# Designing a minibinder for a phosphopantetheine-binding protein

The target is a phosphopantetheine-binding protein from a Caulobacter species.

Target sequence: MSAQAMVKQDGGQDSVRRVLALVDAMLARKQRPAAAPDGDLREAGLSSLDTVNLMLAVEGEFDLFLPQDEMTPENFRSAEAIARLVERVA

Starting binder sequence: SDEVIEEFIAYLEADAPDSKRLKIYIKKIKKWYRLFIKEQGEDEEEVEEFLEFLKGMLKVAEKSGDEEAVEIVEEMKEEIEEELEELEEALSQ

Predicted structure:
Amino acid sequence: MSAQAMVKQDGGQDSVRRVLALVDAMLARKQRPAAAPDGDLREAGLSSLDTVNLMLAVEGEFDLFLPQDEMTPENFRSAEAIARLVERVA
Amino acid sequence: SDEVIEEFIAYLEADAPDSKRLKIYIKKIKKWYRLFIKEQGEDEEEVEEFLEFLKGMLKVAEKSGDEEAVEIVEEMKEEIEEELEELEEALSQ
């Protein structure tokens, strides 16, 4: 029995879906198609400024405050990366 | 670009009701600029958009009445304006 088993069977798909909803709302305002869960958000059409607003939207959606050390290009490269960050910080 | 700034202001007004929290967001955004724009290969258009974003943030800081918040944003804006001038000069050579 280990905490490791709980982490591997988590609701990560729910977190990914919630992050994708935020991303797709921004992309829809730009008339861009929905993003793939592992798709690079810059290639999907989000500018660097959109990423600032995405960070704020994520904090509001998940009721958390992202530490400055977790604000990295790798953590924000895709919806899946953001979801993993959210689950790690939560 | 006006839509991005308005969205940012709306989030700040909903979540940053006092000057302490506003300064924290300003510092997070300064670090974000370094990591997502400066270190990722500066694009003149992205730097220009970020400067317009900072003009909006400066208005929010001025409205708060916190002189330290205003100073932080003004210093960041000046640093980035210098970087834009250097970028434009490099592109013209």
């Amino acid at each position: 029995m280990s905490a490791q088993a709980m982490v591997k069977q988590d609701g990560g798909q729910d977190s990914v879906r919630r992050v994708l909803a935020l991303v797709d709302a921004m992309l829809a305002r730009k008339q861009r198609p929905a993003a793939a869960p592992d798709g690079d958000l810059r290639e999907a059409g989000l500018s660097s400024l959109d990423t600032v607003n995405l960070m704020l939207a994520v904090e509001g959606e998940f009721d958390l405050f992202l530490p400055q050390d977790e604000m990295t290009p790798e953590n924000f490269r895709s919806a899946e990366a953001i979801a993993r960050l959210v689950e790690r910080v939560a | 670009s006006d839509e991005v700034i308005e969205e940012f202001i709306a989030y700040l007004e909903a979540d940053a009701p006092d000057s302490k929290r506003l300064k924290i967001y300003i510092k997070k955004i300064k670090k974000w600029y370094r990591l997502f724009i400066k270190e990722q290969g500066e694009d003149e258009e992205e730097v220009e958009e970020f400067l317009e974003f900072l003009k909006g943030m400066l208005k929010v800081a001025e409205k708060s009445g916190d002189e330290e918040a205003v100073e932080i944003v003004e210093e960041m804006k000046e640093e980035i304006e210098e970087e834009l001038e250097e970028l434009e000069e490099a592109l013209s050579q």

All structures and binding outcomes here are computational predictions, not measurements.

## Helix 3 at target L49

The first candidate carries the replacement F50->H, and the model finds it less likely to bind. In the starting design, which remains the parent, F50 on binder helix 3 rests against target L49. With histidine, the complex cannot be modelled confidently. A smaller, more polar ring probably covers the leucine poorly.

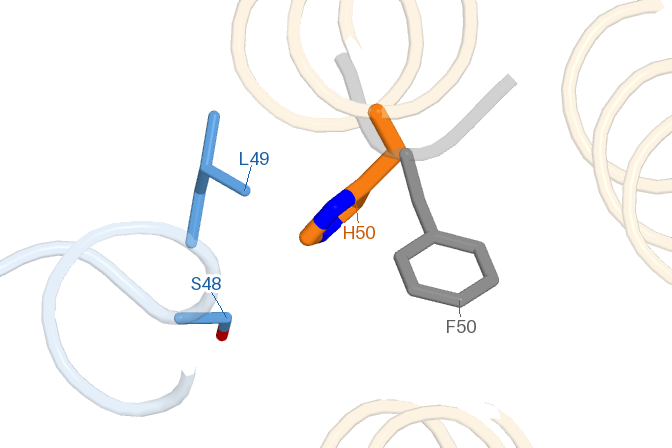
F50->H beside target S48 and L49, with the old side chain in gray, the new one in orange and target residues in blue. Each close-up shows one of several predicted models, with close polar atoms joined by dashes; some don't hold up in repeat predictions, and the text doesn't count them.

With E49->D, predicted binding is essentially unchanged, and the parent stays. Either acid at this binder position only grazes target L49, so shortening the side chain probably has little to disturb.

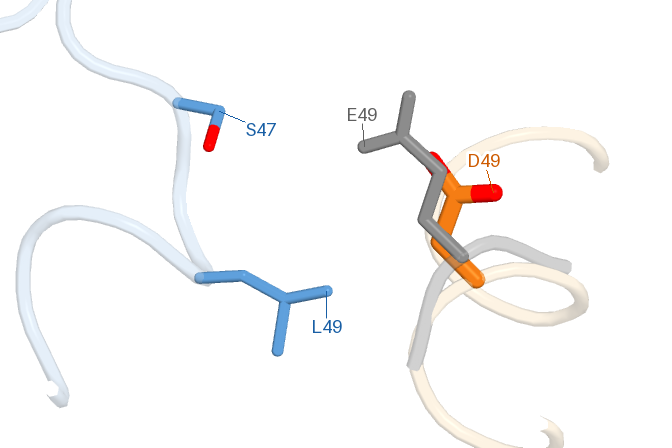
E49->D beside target S47 and L49.

## Helices 1 and 2 around target L56 and F65

Y11->W is predicted to weaken binding and is dropped. Y11, on binder helix 1, lies against target L56 and A57. The bulkier indole may not fit there, though this candidate yields no reliable structure in which to check.

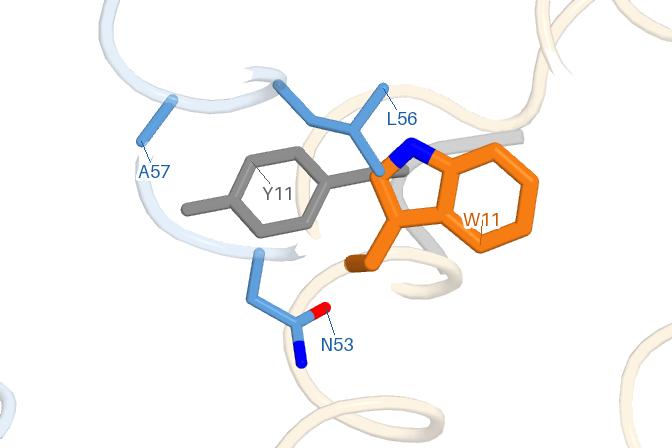
Y11->W with target N53, L56 and A57.

For I24->W + K28->T, both on helix 2, predicted affinity decreases, and neither is kept. In the parent, I24 touches target F65. Binder K28 runs along target M55, F65, Q68 and M71, forms a salt bridge with target E59 and hydrogen-bonds to the backbone of target L66. Threonine lacks the reach and charge to do this, but the candidate's placement is uncertain, and the tryptophan could share the blame.

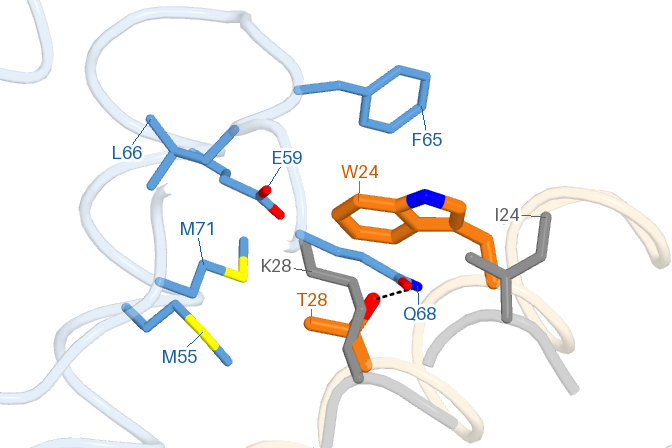
I24->W + K28->T with target M55, E59, F65, L66, Q68 and M71.

The candidate Y11->I + K28->Y is expected to be a weaker binder, so the parent stands. It gives up both the ring against target L56 and A57 and the charge paired with target E59, and the model finds no convincing way to seat it. Either loss could be responsible.

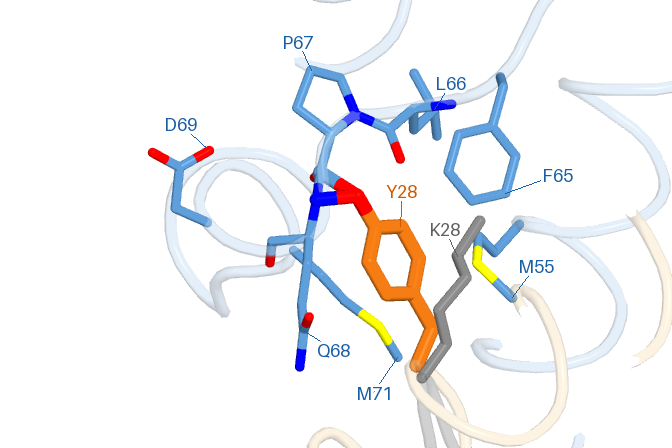
K28->Y with target M55, F65, L66, P67, Q68, D69 and M71.

## Helix 3 at target L49 and V52

F53->D makes predicted binding weaker and is set aside. Binder F53 covers target L49 and V52, whereas the aspartate version has no dependable bound arrangement. The likely cost is placing a carboxylate, which needs water or polar partners, against two hydrophobic side chains.

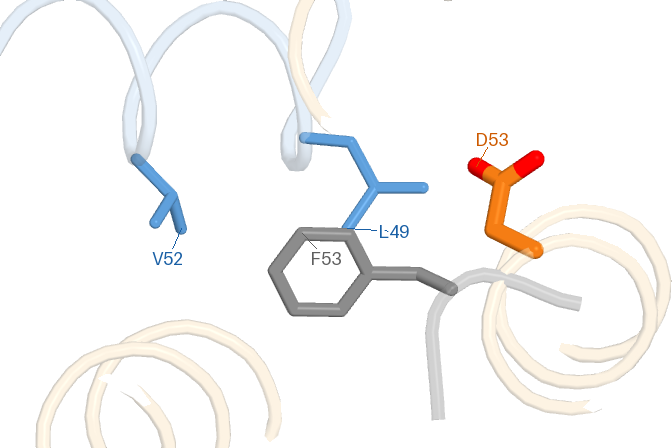
F53->D with target L49 and V52.

## Helices 1 and 2 along the target's V52 to E59 stretch

With D15->K on helix 1, predicted affinity increases greatly, and this candidate becomes the parent. The aspartate made no consistent contact, while the lysine lies against target E59, although without a modelled salt bridge. Swapping a negative charge for a positive one near that glutamate plausibly relieves repulsion. Elsewhere, binder Y25 gains a hydrogen bond to target E59 and binder Y11 meets target N53, while binder K31 loses its hydrogen bond to the backbone of target Q68.

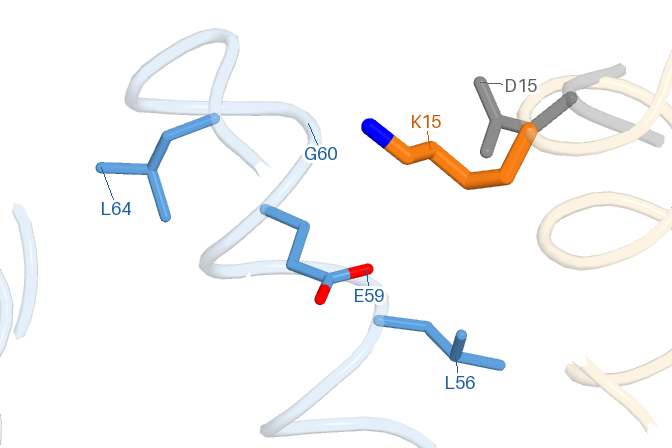
D15->K with target L56, E59, G60 and L64.

F8->I + W32->L is predicted to strengthen binding, and both replacements carry forward. On helix 1, F8 touched target V52 and L56, and isoleucine adds target L49 and N53. On helix 2, leucine keeps the tryptophan's contacts with target T51 and V52, gives up target S48, and reaches target M55, M71 and F76. Smaller aliphatic side chains may let the helices settle more snugly, although binder Y11 loses some contact. Neither replacement can be credited alone.

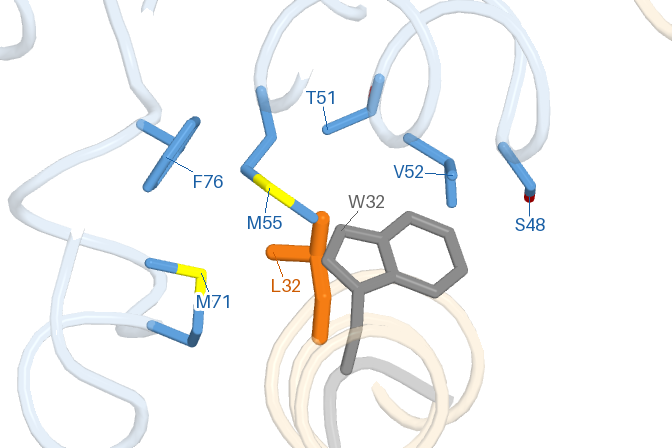
W32->L with target S48, T51, V52, M55, M71 and F76.

E7->Y + I29->E leaves the design far less likely to bind, by the model, and is discarded. On helix 1, E7 had a salt bridge to target R29 and a hydrogen bond to target N53. Tyrosine still touches and hydrogen-bonds to the arginine but cannot pair with its charge. On helix 2, glutamate takes the isoleucine's place against hydrophobic target V52. The binder shifts, its V4 and I5 leave target L49, and its E49 comes near the like charge of target D50. Both replacements could contribute.

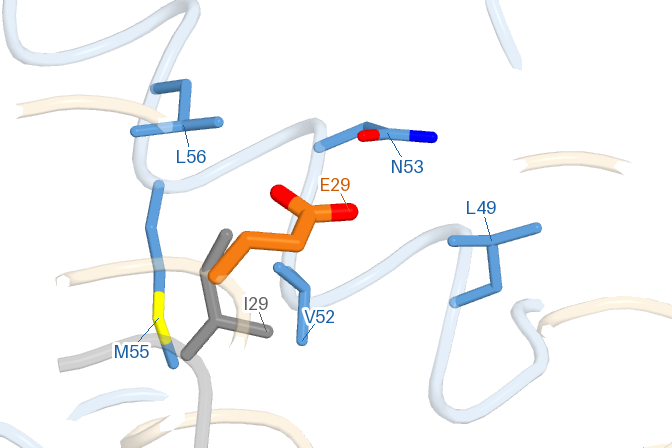
I29->E with target L49, V52, N53, M55 and L56.

## Helix 3 at target S48

F50->W makes predicted binding stronger and joins the parent. Tryptophan retains the phenylalanine's packing against target L49 and V52, and turns a simple contact with target S48 into a hydrogen bond. Binder E46 also bonds to that serine, taking over from binder E42. Since histidine can hydrogen-bond too, yet fared worse in the starting design, a large hydrophobic ring seems to be the first requirement here.

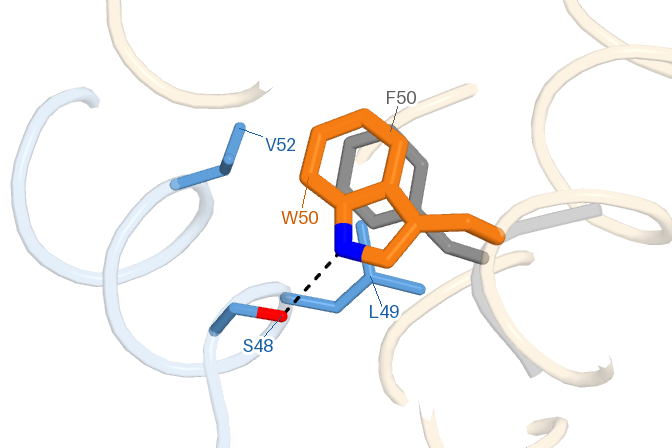
F50->W with target S48, L49 and V52.

## Helix 2 at target E59

Y25->K decreases predicted affinity and is not retained. The tyrosine lay against target L56 and E59 and hydrogen-bonded to the latter. Lysine still reaches the leucine and makes a salt bridge with the glutamate, but binder V4 and I5 lose their hold on target L49. The new charge pair apparently does not make up for the way the ring seats the binder.

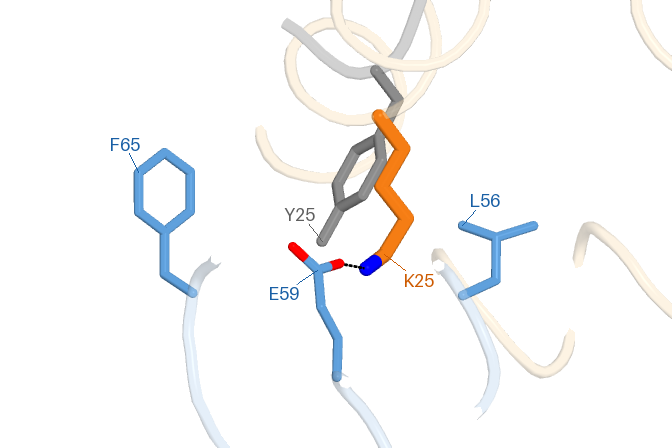
Y25->K with target L56, E59 and F65.

K28->M + I37->L is expected to give a weaker binder, and the parent is unchanged. Methionine touches only target M71, losing the lysine's salt bridge to target E59, its backbone hydrogen bond and its packing along target M55, F65 and Q68. Binder position 37 merely goes from no lasting contact to brushing target S48. Losing the lysine is therefore the likelier cause, though it is never replaced alone.

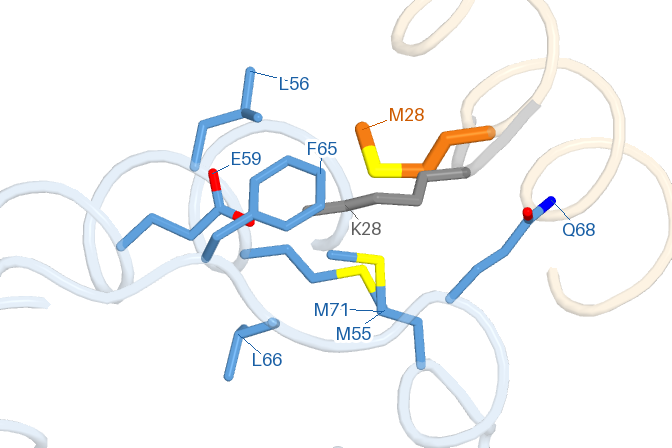
K28->M with target M55, L56, E59, F65, L66, Q68 and M71.

## The start of helix 1

V4->L leaves predicted affinity about level and is not adopted. Both side chains meet target L49 and N53, and leucine also reaches target D50. That gain may be offset as binder I5 leaves target L49 and binder Y25 loses its hydrogen bond to target E59.

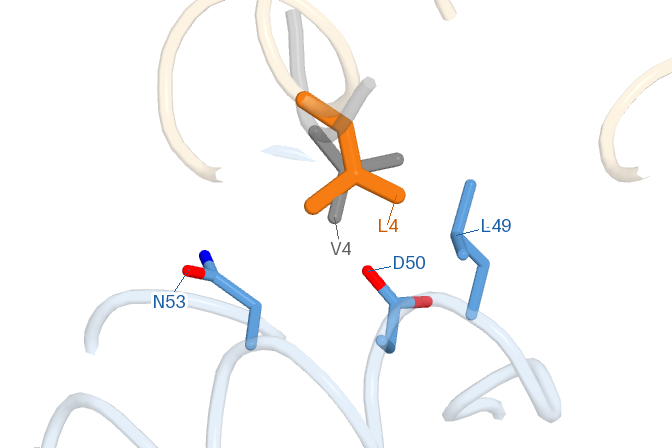
V4->L with target L49, D50 and N53.

## Helix 2 along target Q68 to P73

The K27->N candidate is about as likely to bind as the parent, by the model, so lysine stays. Both residues only skim target Q68, which suggests the charge matters little here.

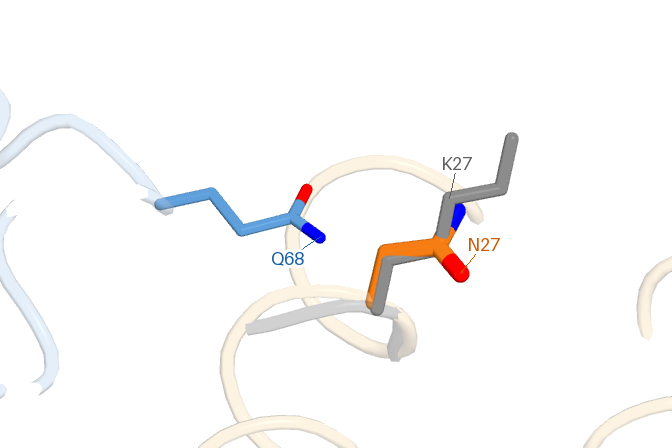
K27->N beside target Q68.

L32->I makes no appreciable difference to predicted binding, and leucine remains. The two isomers each contact target V52, M55 and M71, so this patch seems to tolerate either branching pattern.

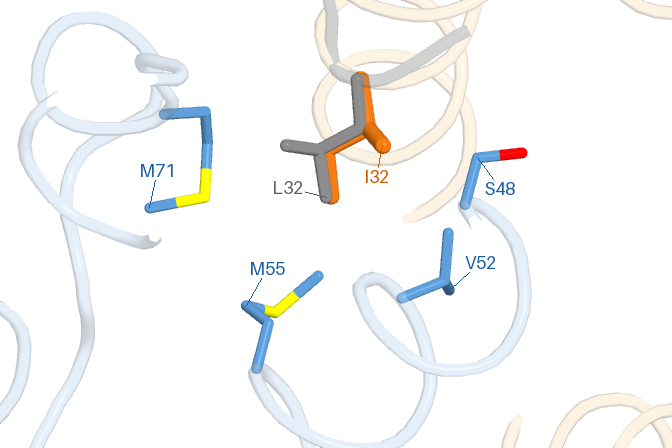
L32->I with target S48, V52, M55 and M71.

With L35->G, predicted affinity increases, and the replacement is kept. Leucine pressed against target T72 and P73, while glycine scarcely reaches the proline. Binder K28 now meets target M71, binder L32 meets target T72, and binder K31 hydrogen-bonds to the backbone of target D69. Glycine usually costs helix stability, but removing the side chain may let its neighbours approach the target more closely.

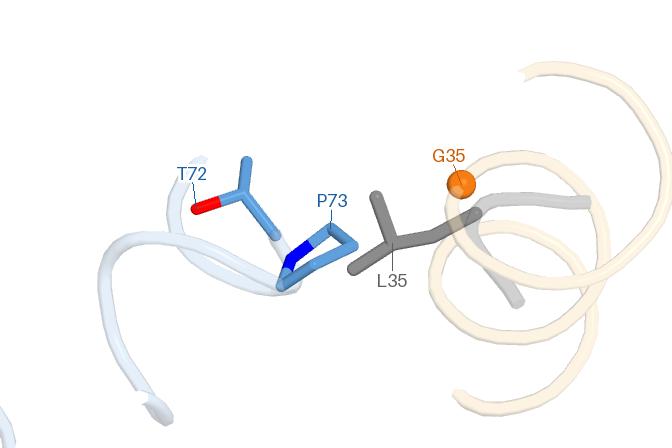
L35->G with target T72 and P73.

## The interface as a whole

The best design combines F8->I + D15->K + W32->L + L35->G + F50->W, and its predicted binding is far stronger than that of the starting design.

Final binder sequence: SDEVIEEIIAYLEAKAPDSKRLKIYIKKIKKLYRGFIKEQGEDEEEVEEWLEFLKGMLKVAEKSGDEEAVEIVEEMKEEIEEELEELEEALSQ

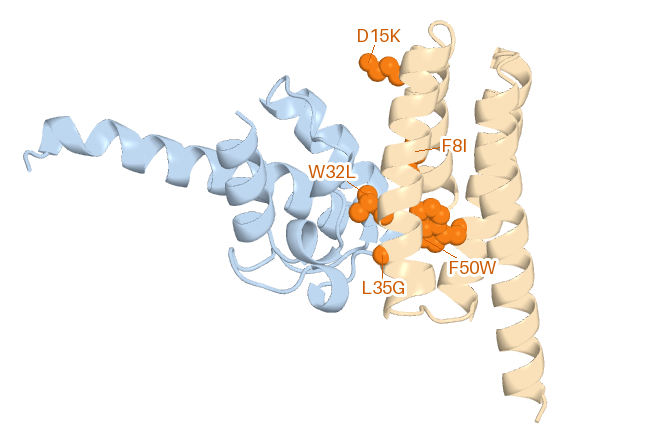
The final complex, with the target in pale blue, the binder in pale orange and side chains that differ from the start as orange spheres.

The predictions favor hydrophobic cover over target L49, V52, M55, L56 and M71. The binder supplies it with aliphatic side chains at positions 4, 5, 8, 29 and 32, and aromatic rings at 11, 25, 50 and 53. Among the residues tried, tyrosine is preferred at 11 and 25, and tryptophan, with its hydrogen bond to target S48, at 50.

Around that core, the model favors complementary charge: binder K28 paired with target E59, lysine rather than aspartate at binder position 15, and binder E7 facing target R29. K15 is not among the final design's steady contacts, so its benefit may be electrostatic at longer range. Binder position 35, opposite target T72 and P73, does better with glycine than leucine, while positions 27 and 49 tolerate the polar replacements tried.

The predictions argue against putting acids or small polar rings on the hydrophobic patch, enlarging binder Y11, trading the ring of binder Y25 for a salt bridge and, on the evidence of paired replacements only, giving up binder K28.